The target is a bacterial HPt domain-containing protein, possibly just one domain of it. Its site is a mostly helical surface where hydrophobic side chains lie among polar and charged ones, with loops alongside.

Target sequence: MDASSNAKVQPGKIVTRIDEIDTTIEVRFSDPVDPVMLSQFLSLGEVAADQLDQLAEVGHTLKNAQRCVTTADKSALDALAQQLTHSALKIGAPKLLSSAIEIQGLARIGDFRTAAELLGRMEVELVEVRAHYS

Starting binder, a nanobody: QVQLVESGGGLVQPGGSLRLSCAASGFNLNDYIIYWVRQAPGKGPEWLSHMVVRFDITKYTDSVKGRFTISRDNAKNTLYLQMNSLKPDDTAVYYCVANPLILIPPYYWGQGTQVTVSS

Predicted structure:
Amino acid sequence: MDASSNAKVQPGKIVTRIDEIDTTIEVRFSDPVDPVMLSQFLSLGEVAADQLDQLAEVGHTLKNAQRCVTTADKSALDALAQQLTHSALKIGAPKLLSSAIEIQGLARIGDFRTAAELLGRMEVELVEVRAHYS
Amino acid sequence: QVQLVESGGGLVQPGGSLRLSCAASGFNLNDYIIYWVRQAPGKGPEWLSHMVVRFDITKYTDSVKGRFTISRDNAKNTLYLQMNSLKPDDTAVYYCVANPLILIPPYYWGQGTQVTVSS
Repeated sequence: MDASSNAKVQPGKIVTRIDEIDTTIEVRFSDPVDPVMLSQFLSLGEVAADQLDQLAEVGHTLKNAQRCVTTADKSALDALAQQLTHSALKIGAPKLLSSAIEIQGLARIGDFRTAAELLGRMEVELVEVRAHYS
Repeated sequence: QVQLVESGGGLVQPGGSLRLSCAASGFNLNDYIIYWVRQAPGKGPEWLSHMVVRFDITKYTDSVKGRFTISRDNAKNTLYLQMNSLKPDDTAVYYCVANPLILIPPYYWGQGTQVTVSS
């Protein structure tokens, strides 16, 4: 999948029972920020982030990712998607997290058209997160 | 030693079901993002779905949404892909791929399991 073919290298049906919506993350995370997700991120030993700095970083990274899409730069887009994943974790944003992970997958298969559309939706998701922290 | 091993592939008729397993050893799935990817003969790879295991966040590509479901068994450190309403177009080698959630690569790939849907 990834051109690098890296050396090697994965509960229950909790979602179906608790939420009654087994696979739709958008319904489960109706708020742009999930305090449980943010709390669990900190339990991984990470330091609490300045959310305003992270929001600015996400904005900058989304702009850079759009440029990578127009130049079809797979490795740069993959790296920027990793950055977006980490920023989304730091600000507790499940929609941005899921979208960043999808961008990474799209970069690996070279689907830049779908990636461009998703990056546009991520701009809207970012507005929702900024409103939460304002 | 870190490994991902897929199993559960096979031959099935259209409309049938299969459950693929992705068993991890040497690392805890809870710290990873798991992707399911497939590659049909003569085609490029296709991302199907991912799960952020710690948060139970899942997402699926439109072509499998509603037919495929990821689940996990923490005690066995294993993810499953339940595939229902299978179509001939689902014929492919299926891989699970593990990315660390926080840490930087390496990514871990399984060896792949063949799924063939034909009458």

Numbering is sequential along each chain, and residues belong to the binder unless marked as the target's. All structures and outcomes are computed predictions, with nothing measured in a lab.

## Design 1

Q: In CDR2, Val52 rests against target Leu97, while Asp56 has no steady partner. What does Val52Ser + Asp56Gln do?

A: It is predicted to destabilize the complex greatly, leaving no reliable pose. Serine may give up useful hydrophobic packing, though either mutation could be responsible.

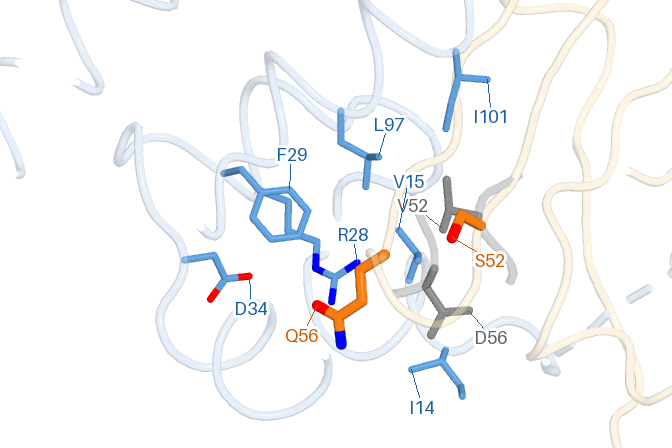
Val52Ser + Asp56Gln near target Arg28 and Leu97, with old side chains gray, new ones orange and target residues blue. These views use one predicted model apiece and draw its polar contacts as dashes; a bond that most other predictions lack is treated as absent in the text.

## Design 2

Q: Tyr35 in CDR1 touches target Ile101 and hydrogen-bonds to target Gln104; Leu101 in CDR3 meets target Leu89. How does Tyr35Leu + Leu101His fare?

A: Strong destabilization is predicted, and the binder cannot be placed with confidence. Removing an aromatic ring and making a hydrophobic contact more polar are both plausible costs.

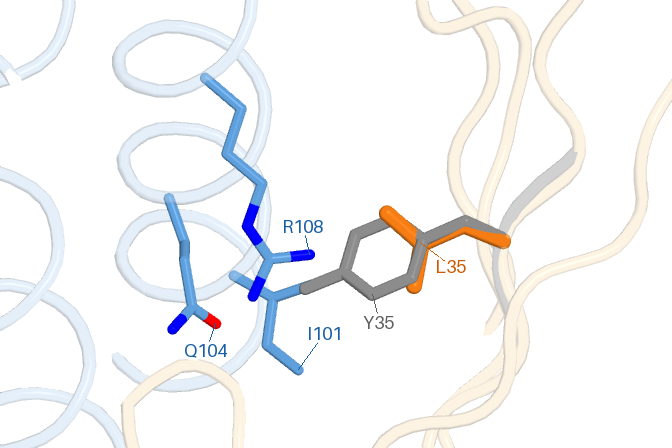
Tyr35Leu beside target Ile101, Gln104 and Arg108.

## Design 3

Q: Ile102 in CDR3 contacts target Phe41 and Leu44, with a backbone hydrogen bond to target His86. What follows from changing it along with Tyr35, in Tyr35Trp + Ile102Leu?

A: The pair is predicted to stabilize the complex and is carried forward. In a shifted pose, Trp35 covers target Ile101, Gln104 and Gly105, and Leu102 touches target Phe41. The broader ring may outweigh lost hydrogen bonds, including those of Asn99, but its contribution is not isolated.

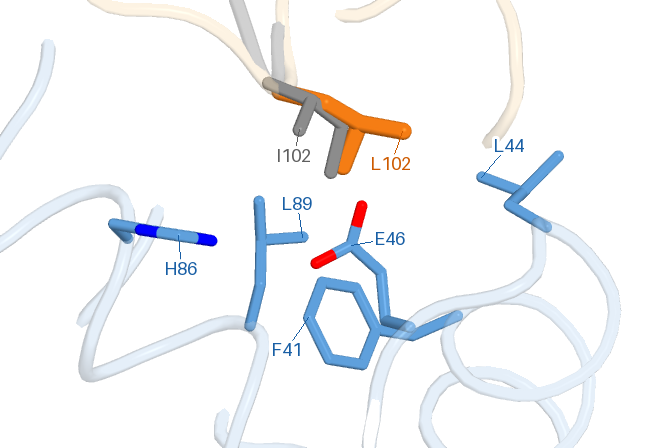
Ile102Leu near target Phe41, Leu44 and His86.

## Design 4

Q: Trp35 lies over target Ile101, and Ile57 in CDR2 meets target Phe29 and Pro94. What about Trp35Tyr + Ile57Val?

A: This is predicted to destabilize the complex sharply, with no dependable pose. Tyrosine supports a pose in the starting design, so the cause may be the shorter valine, or tyrosine combined with Leu102.

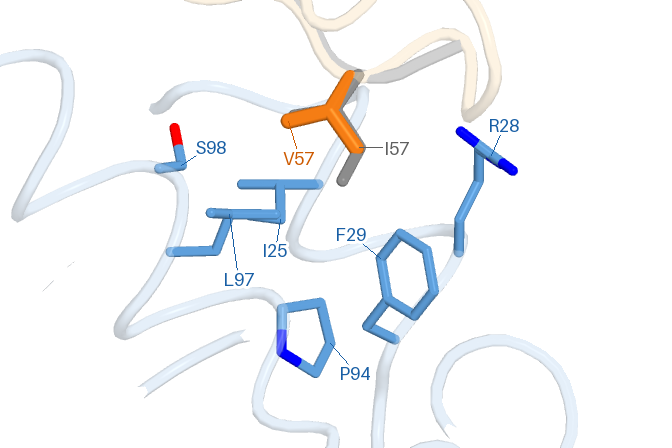
Ile57Val near target Phe29 and Pro94.

## Design 5

Q: Asp56 now has a backbone hydrogen bond to target Arg28, and Asn99 in CDR3 grazes target Gln104. What happens with Trp35His + Asp56Ser + Ile57Val + Asn99Thr?

A: A large destabilization is predicted, and no convincing pose emerges. Shrinking the side chains at 35 and 57 may thin the packing, but four simultaneous mutations obscure the cause.

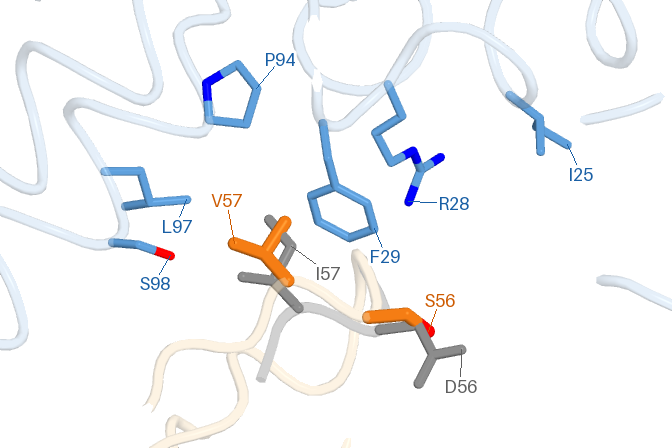
Asp56Ser + Ile57Val near target Arg28, Phe29 and Pro94.

## Design 6

Q: Asn30 in CDR1 and Leu103 in CDR3 lack steady partners, Asp56 bonds to target Arg28, and Ile104 brushes target Gln82. How does Asn30Leu + Asp56Asn + Leu103Lys + Ile104Tyr compare?

A: It is predicted to stabilize the complex and becomes the best design so far. The pose moves, Tyr104 settles against target Gln82, and Asn56 only skims target Ile25. Leu30 and Lys103 make no steady contact, so the larger ring at 104 is a plausible, unproven contributor.

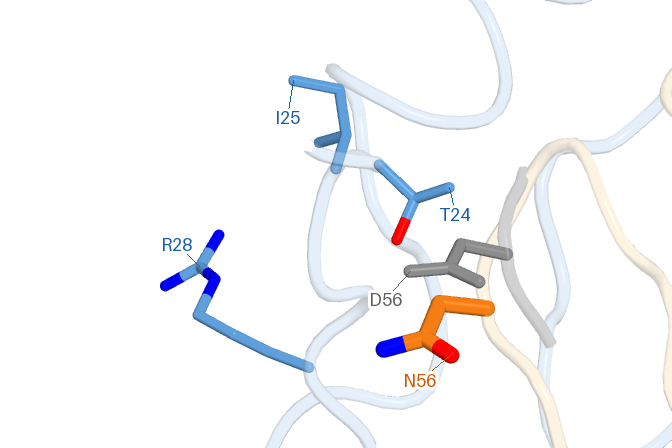
Asp56Asn near target Thr24, Ile25 and Arg28.

## Design 7

Q: Arg54 in CDR2 leans on target Leu44, and Asn99 just reaches target Gln104. What does Arg54Leu + Asn99Thr do?

A: It is predicted to destabilize the complex. Both replacements keep those contacts, while Pro105 leaves target Gln82. The contacts offer no clear explanation.

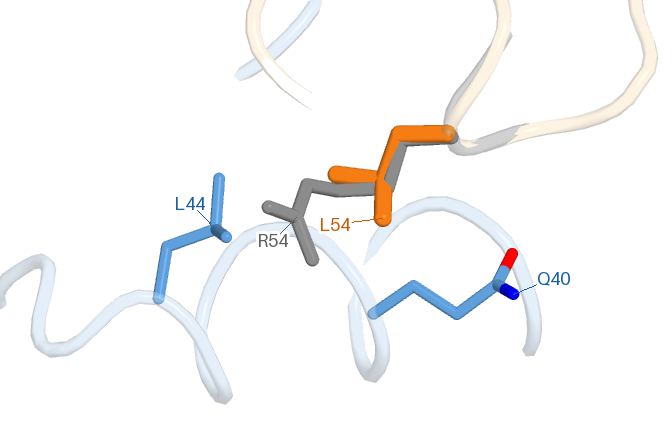
Arg54Leu beside target Gln40 and Leu44.

## Design 8

Q: Asn28 in CDR1 has no regular partner, and Arg54 touches target Leu44. What comes of Asn28Lys + Arg54Met?

A: Predicted stability is about the same, and the pair is not kept. In a shifted pose, Met54 contacts target Gln40 and Leu44 and bonds backbone to backbone with target Ile25; Lys28 stays free. Extra contacts need not improve a design.

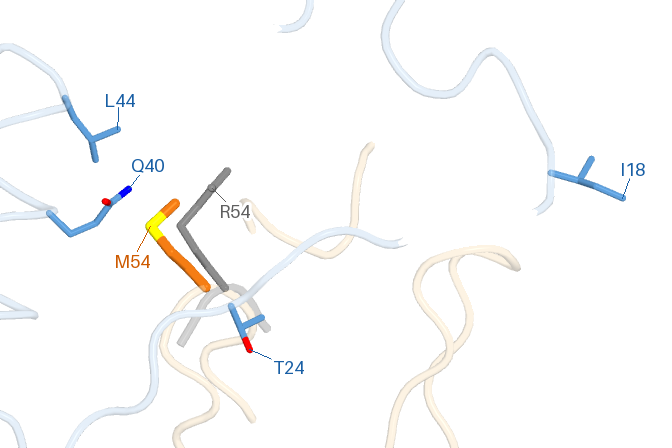
Arg54Met near target Gln40 and Leu44.

## Design 9

Q: Ile33 in CDR1 sits against target Ile101. What if it changes alongside Arg54, in Ile33Ala + Arg54Met?

A: Predicted stability is essentially unchanged, so neither is retained. The pose adjusts, with Ala33 still reaching target Ile101 and Met54 target Leu44. Arginine's charge therefore seems dispensable here.

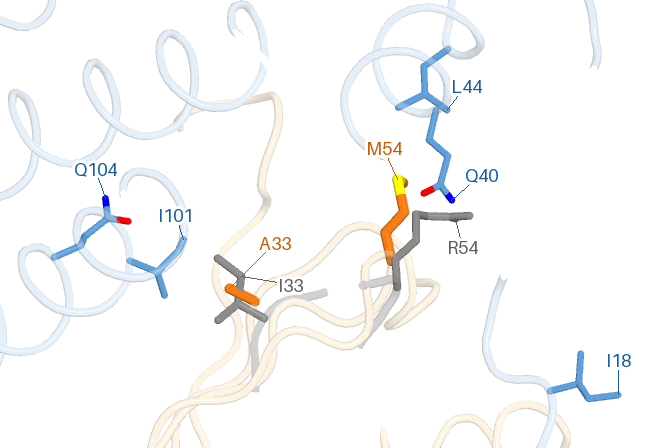
Ile33Ala + Arg54Met near target Leu44 and Ile101.

## Design 10

Q: Val52 now grazes target Ile101, while Phe55 in CDR2 nestles among target Met37, Gln40 and Leu89. How does Val52Thr + Phe55Lys fare?

A: It is predicted to destabilize the complex severely, leaving the pose unresolved. A charged lysine probably suits this largely hydrophobic patch poorly, and a polar residue at 52 may add to the cost.

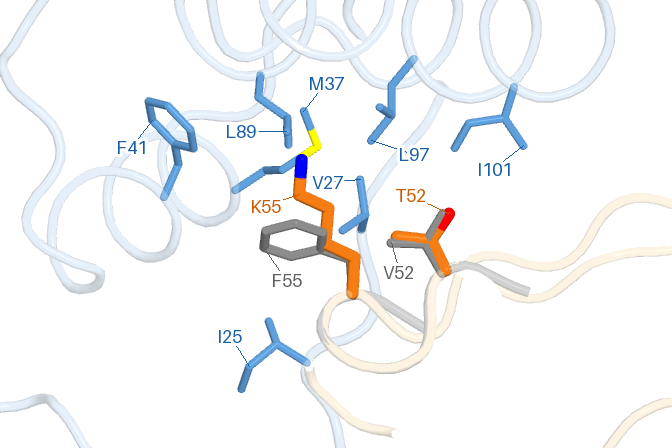
Val52Thr + Phe55Lys near target Met37, Leu89 and Ile101.

## Design 11

Q: Ile57 touches target Phe29. Lys59 in CDR2 forms a salt bridge with target Glu102 but lies near the positive target Arg121. What does Ile57Val + Lys59Asn do?

A: The prediction is strong destabilization, without a trustworthy pose. Losing the salt bridge may matter, though valine at 57 also appears in two earlier designs that lose their pose.

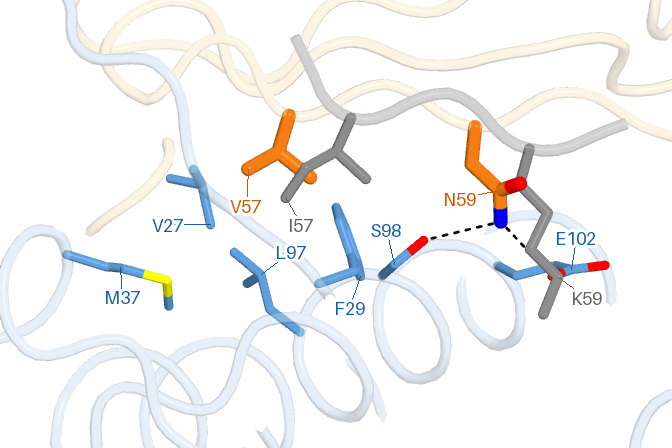
Ile57Val + Lys59Asn near target Phe29 and Glu102.

## Design 12

Q: Leu30 is free, and His50 in CDR2 contacts target Ser98, Ile101 and Glu102. In CDR3, Pro105 meets target Gln82, and Tyr107 hydrogen-bonds to target Gln104 and Arg108, also lying against the latter. What about Leu30Val + His50Tyr + Pro105Ser + Tyr107Lys?

A: These are predicted to destabilize the complex greatly. The pose shifts, Tyr50 hydrogen-bonds to target Ser98, and Val30 and Ser105 lack steady partners. Lys107 forms a salt bridge with target Asp78 but approaches target Arg108, so repulsion and lost packing may outweigh the new bonds.

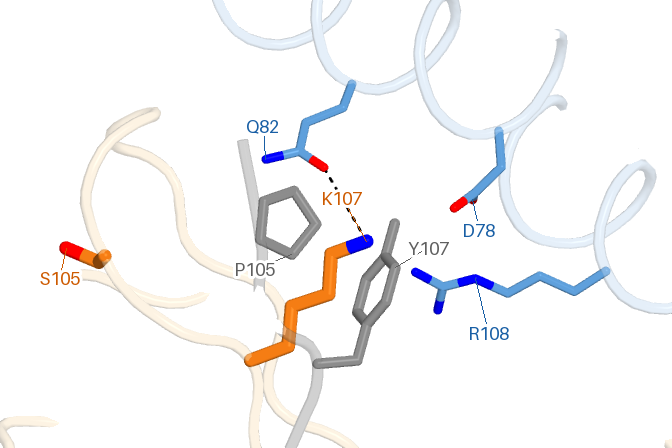
Pro105Ser + Tyr107Lys near target Asp78, Gln82 and Arg108.

## Design 13

Q: Ile57 rests on target Phe29. What does Ile57Tyr do alone?

A: It is predicted to destabilize the complex. Tyr57 trades that contact for target Val27, Met37, Pro94 and Leu97, plus a hydrogen bond to target Asp34. Meanwhile Pro105 loses target Gln82 and Tyr107 its bond to target Gln104, suggesting that the bulky ring fits at CDR3's expense.

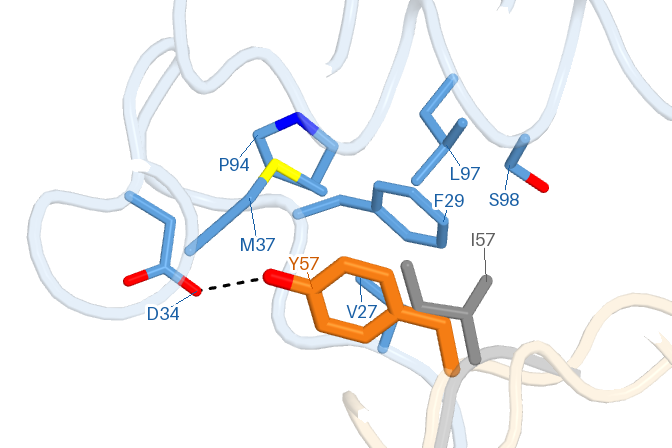
Ile57Tyr among target Val27, Phe29, Asp34 and Pro94.

## Design 14

Q: Phe55 and Leu101 share target Leu89, Lys59 pairs with target Glu102, and Tyr104 meets target Gln82. What follows from Phe55Tyr + Lys59Arg + Leu101Thr + Tyr104Ile?

A: The set is predicted to destabilize the complex markedly, with no reliable placement. Hydroxyl groups may be unwelcome around target Leu89, although the other mutations could also contribute.

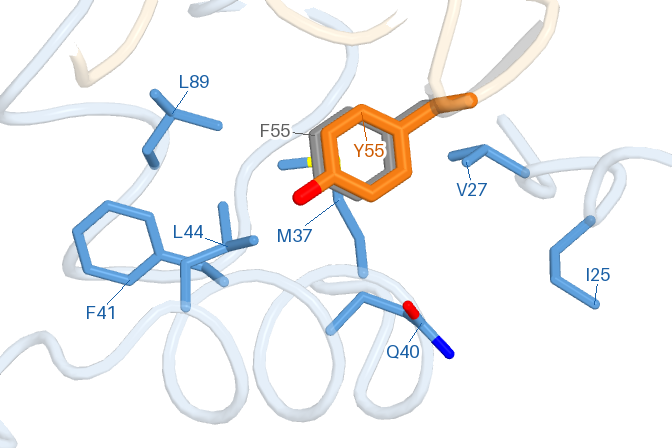
Phe55Tyr near target Met37, Gln40 and Leu89.

## Design 15

Q: Pro105 touches target Gln82, and Tyr107 bonds to target Gln104 and Arg108. How does Pro105Tyr + Tyr107Trp compare?

A: It is predicted to stabilize the complex, and both mutations are kept. Tyr105 hydrogen-bonds to target Asp78, while Trp107 lies against target Gln104 and Arg108. Elsewhere, Phe55 gains target Leu97 and Asn56 bonds to target Glu26. Broad aromatic packing and the new bonds may together repay those lost at 107.

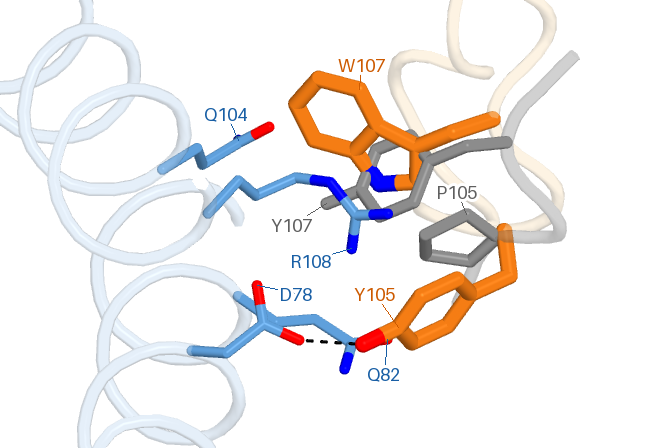
Pro105Tyr + Tyr107Trp near target Asp78, Gln104 and Arg108.

## Design 16

Q: Val53 in CDR2 only brushes target Thr24. What does Val53Leu do?

A: It is predicted to stabilize the complex and is kept. Leu53 has no steady target contact, the pose shifts, and Asn56 loses its bond to target Glu26. The contacts do not explain the gain, which might arise from loop shape.

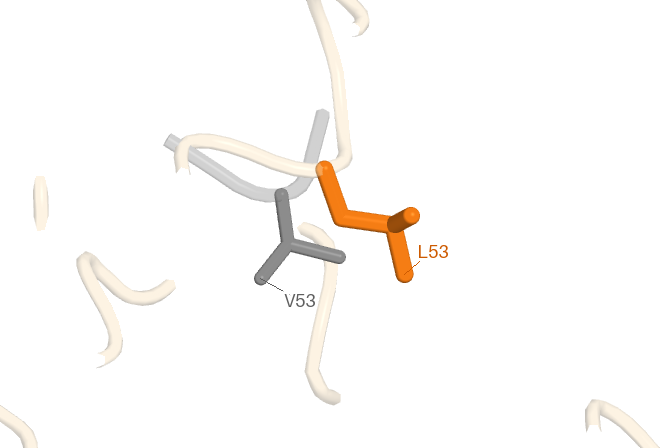
Val53Leu, with no target residue close enough to be drawn.

## What this target wants

Design 16 is the best overall, predicted to form a far more stable complex than the start. It carries Asn30Leu + Tyr35Trp + Val53Leu + Asp56Asn + Ile102Leu + Leu103Lys + Ile104Tyr + Pro105Tyr + Tyr107Trp.

Final sequence: QVQLVESGGGLVQPGGSLRLSCAASGFNLLDYIIWWVRQAPGKGPEWLSHMVLRFNITKYTDSVKGRFTISRDNAKNTLYLQMNSLKPDDTAVYYCVANPLLKYYPWYWGQGTQVTVSS

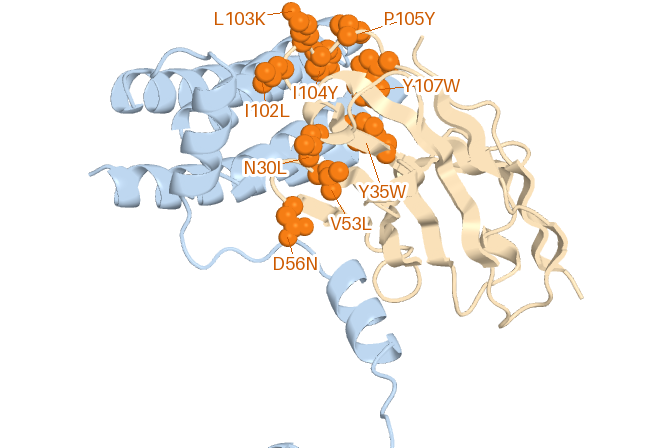
The final complex, with the target pale blue, the binder pale orange and side chains that differ from the start as orange spheres.

The predictions favor a hydrophobic center: Trp35 over target Ile101 and Gly105, Phe55 and Leu101 around target Leu89, Leu102 against target Phe41 and Leu44, and medium-sized Ile57 on target Val27 and Phe29. They also favor aromatic side chains in CDR3, with Tyr104 and Tyr105 hydrogen-bonding to target Asp78 and Trp107 lying against target Arg108. Polar contacts complete the modelled interface: His50 bonds to target Ser98, Asn99 to target Gln104, and Lys59 and framework Lys65 pair with target Glu102 and Glu26, respectively.

Alanine at 33 and methionine at 54 appear tolerated, whereas tyrosine at 57 is disfavored. With less certainty, because the mutations come in groups, the predictions also argue against polar replacements at 52, 55 and 101, smaller side chains at 35 and 57, replacing Lys59, and placing a positive charge beside target Arg108.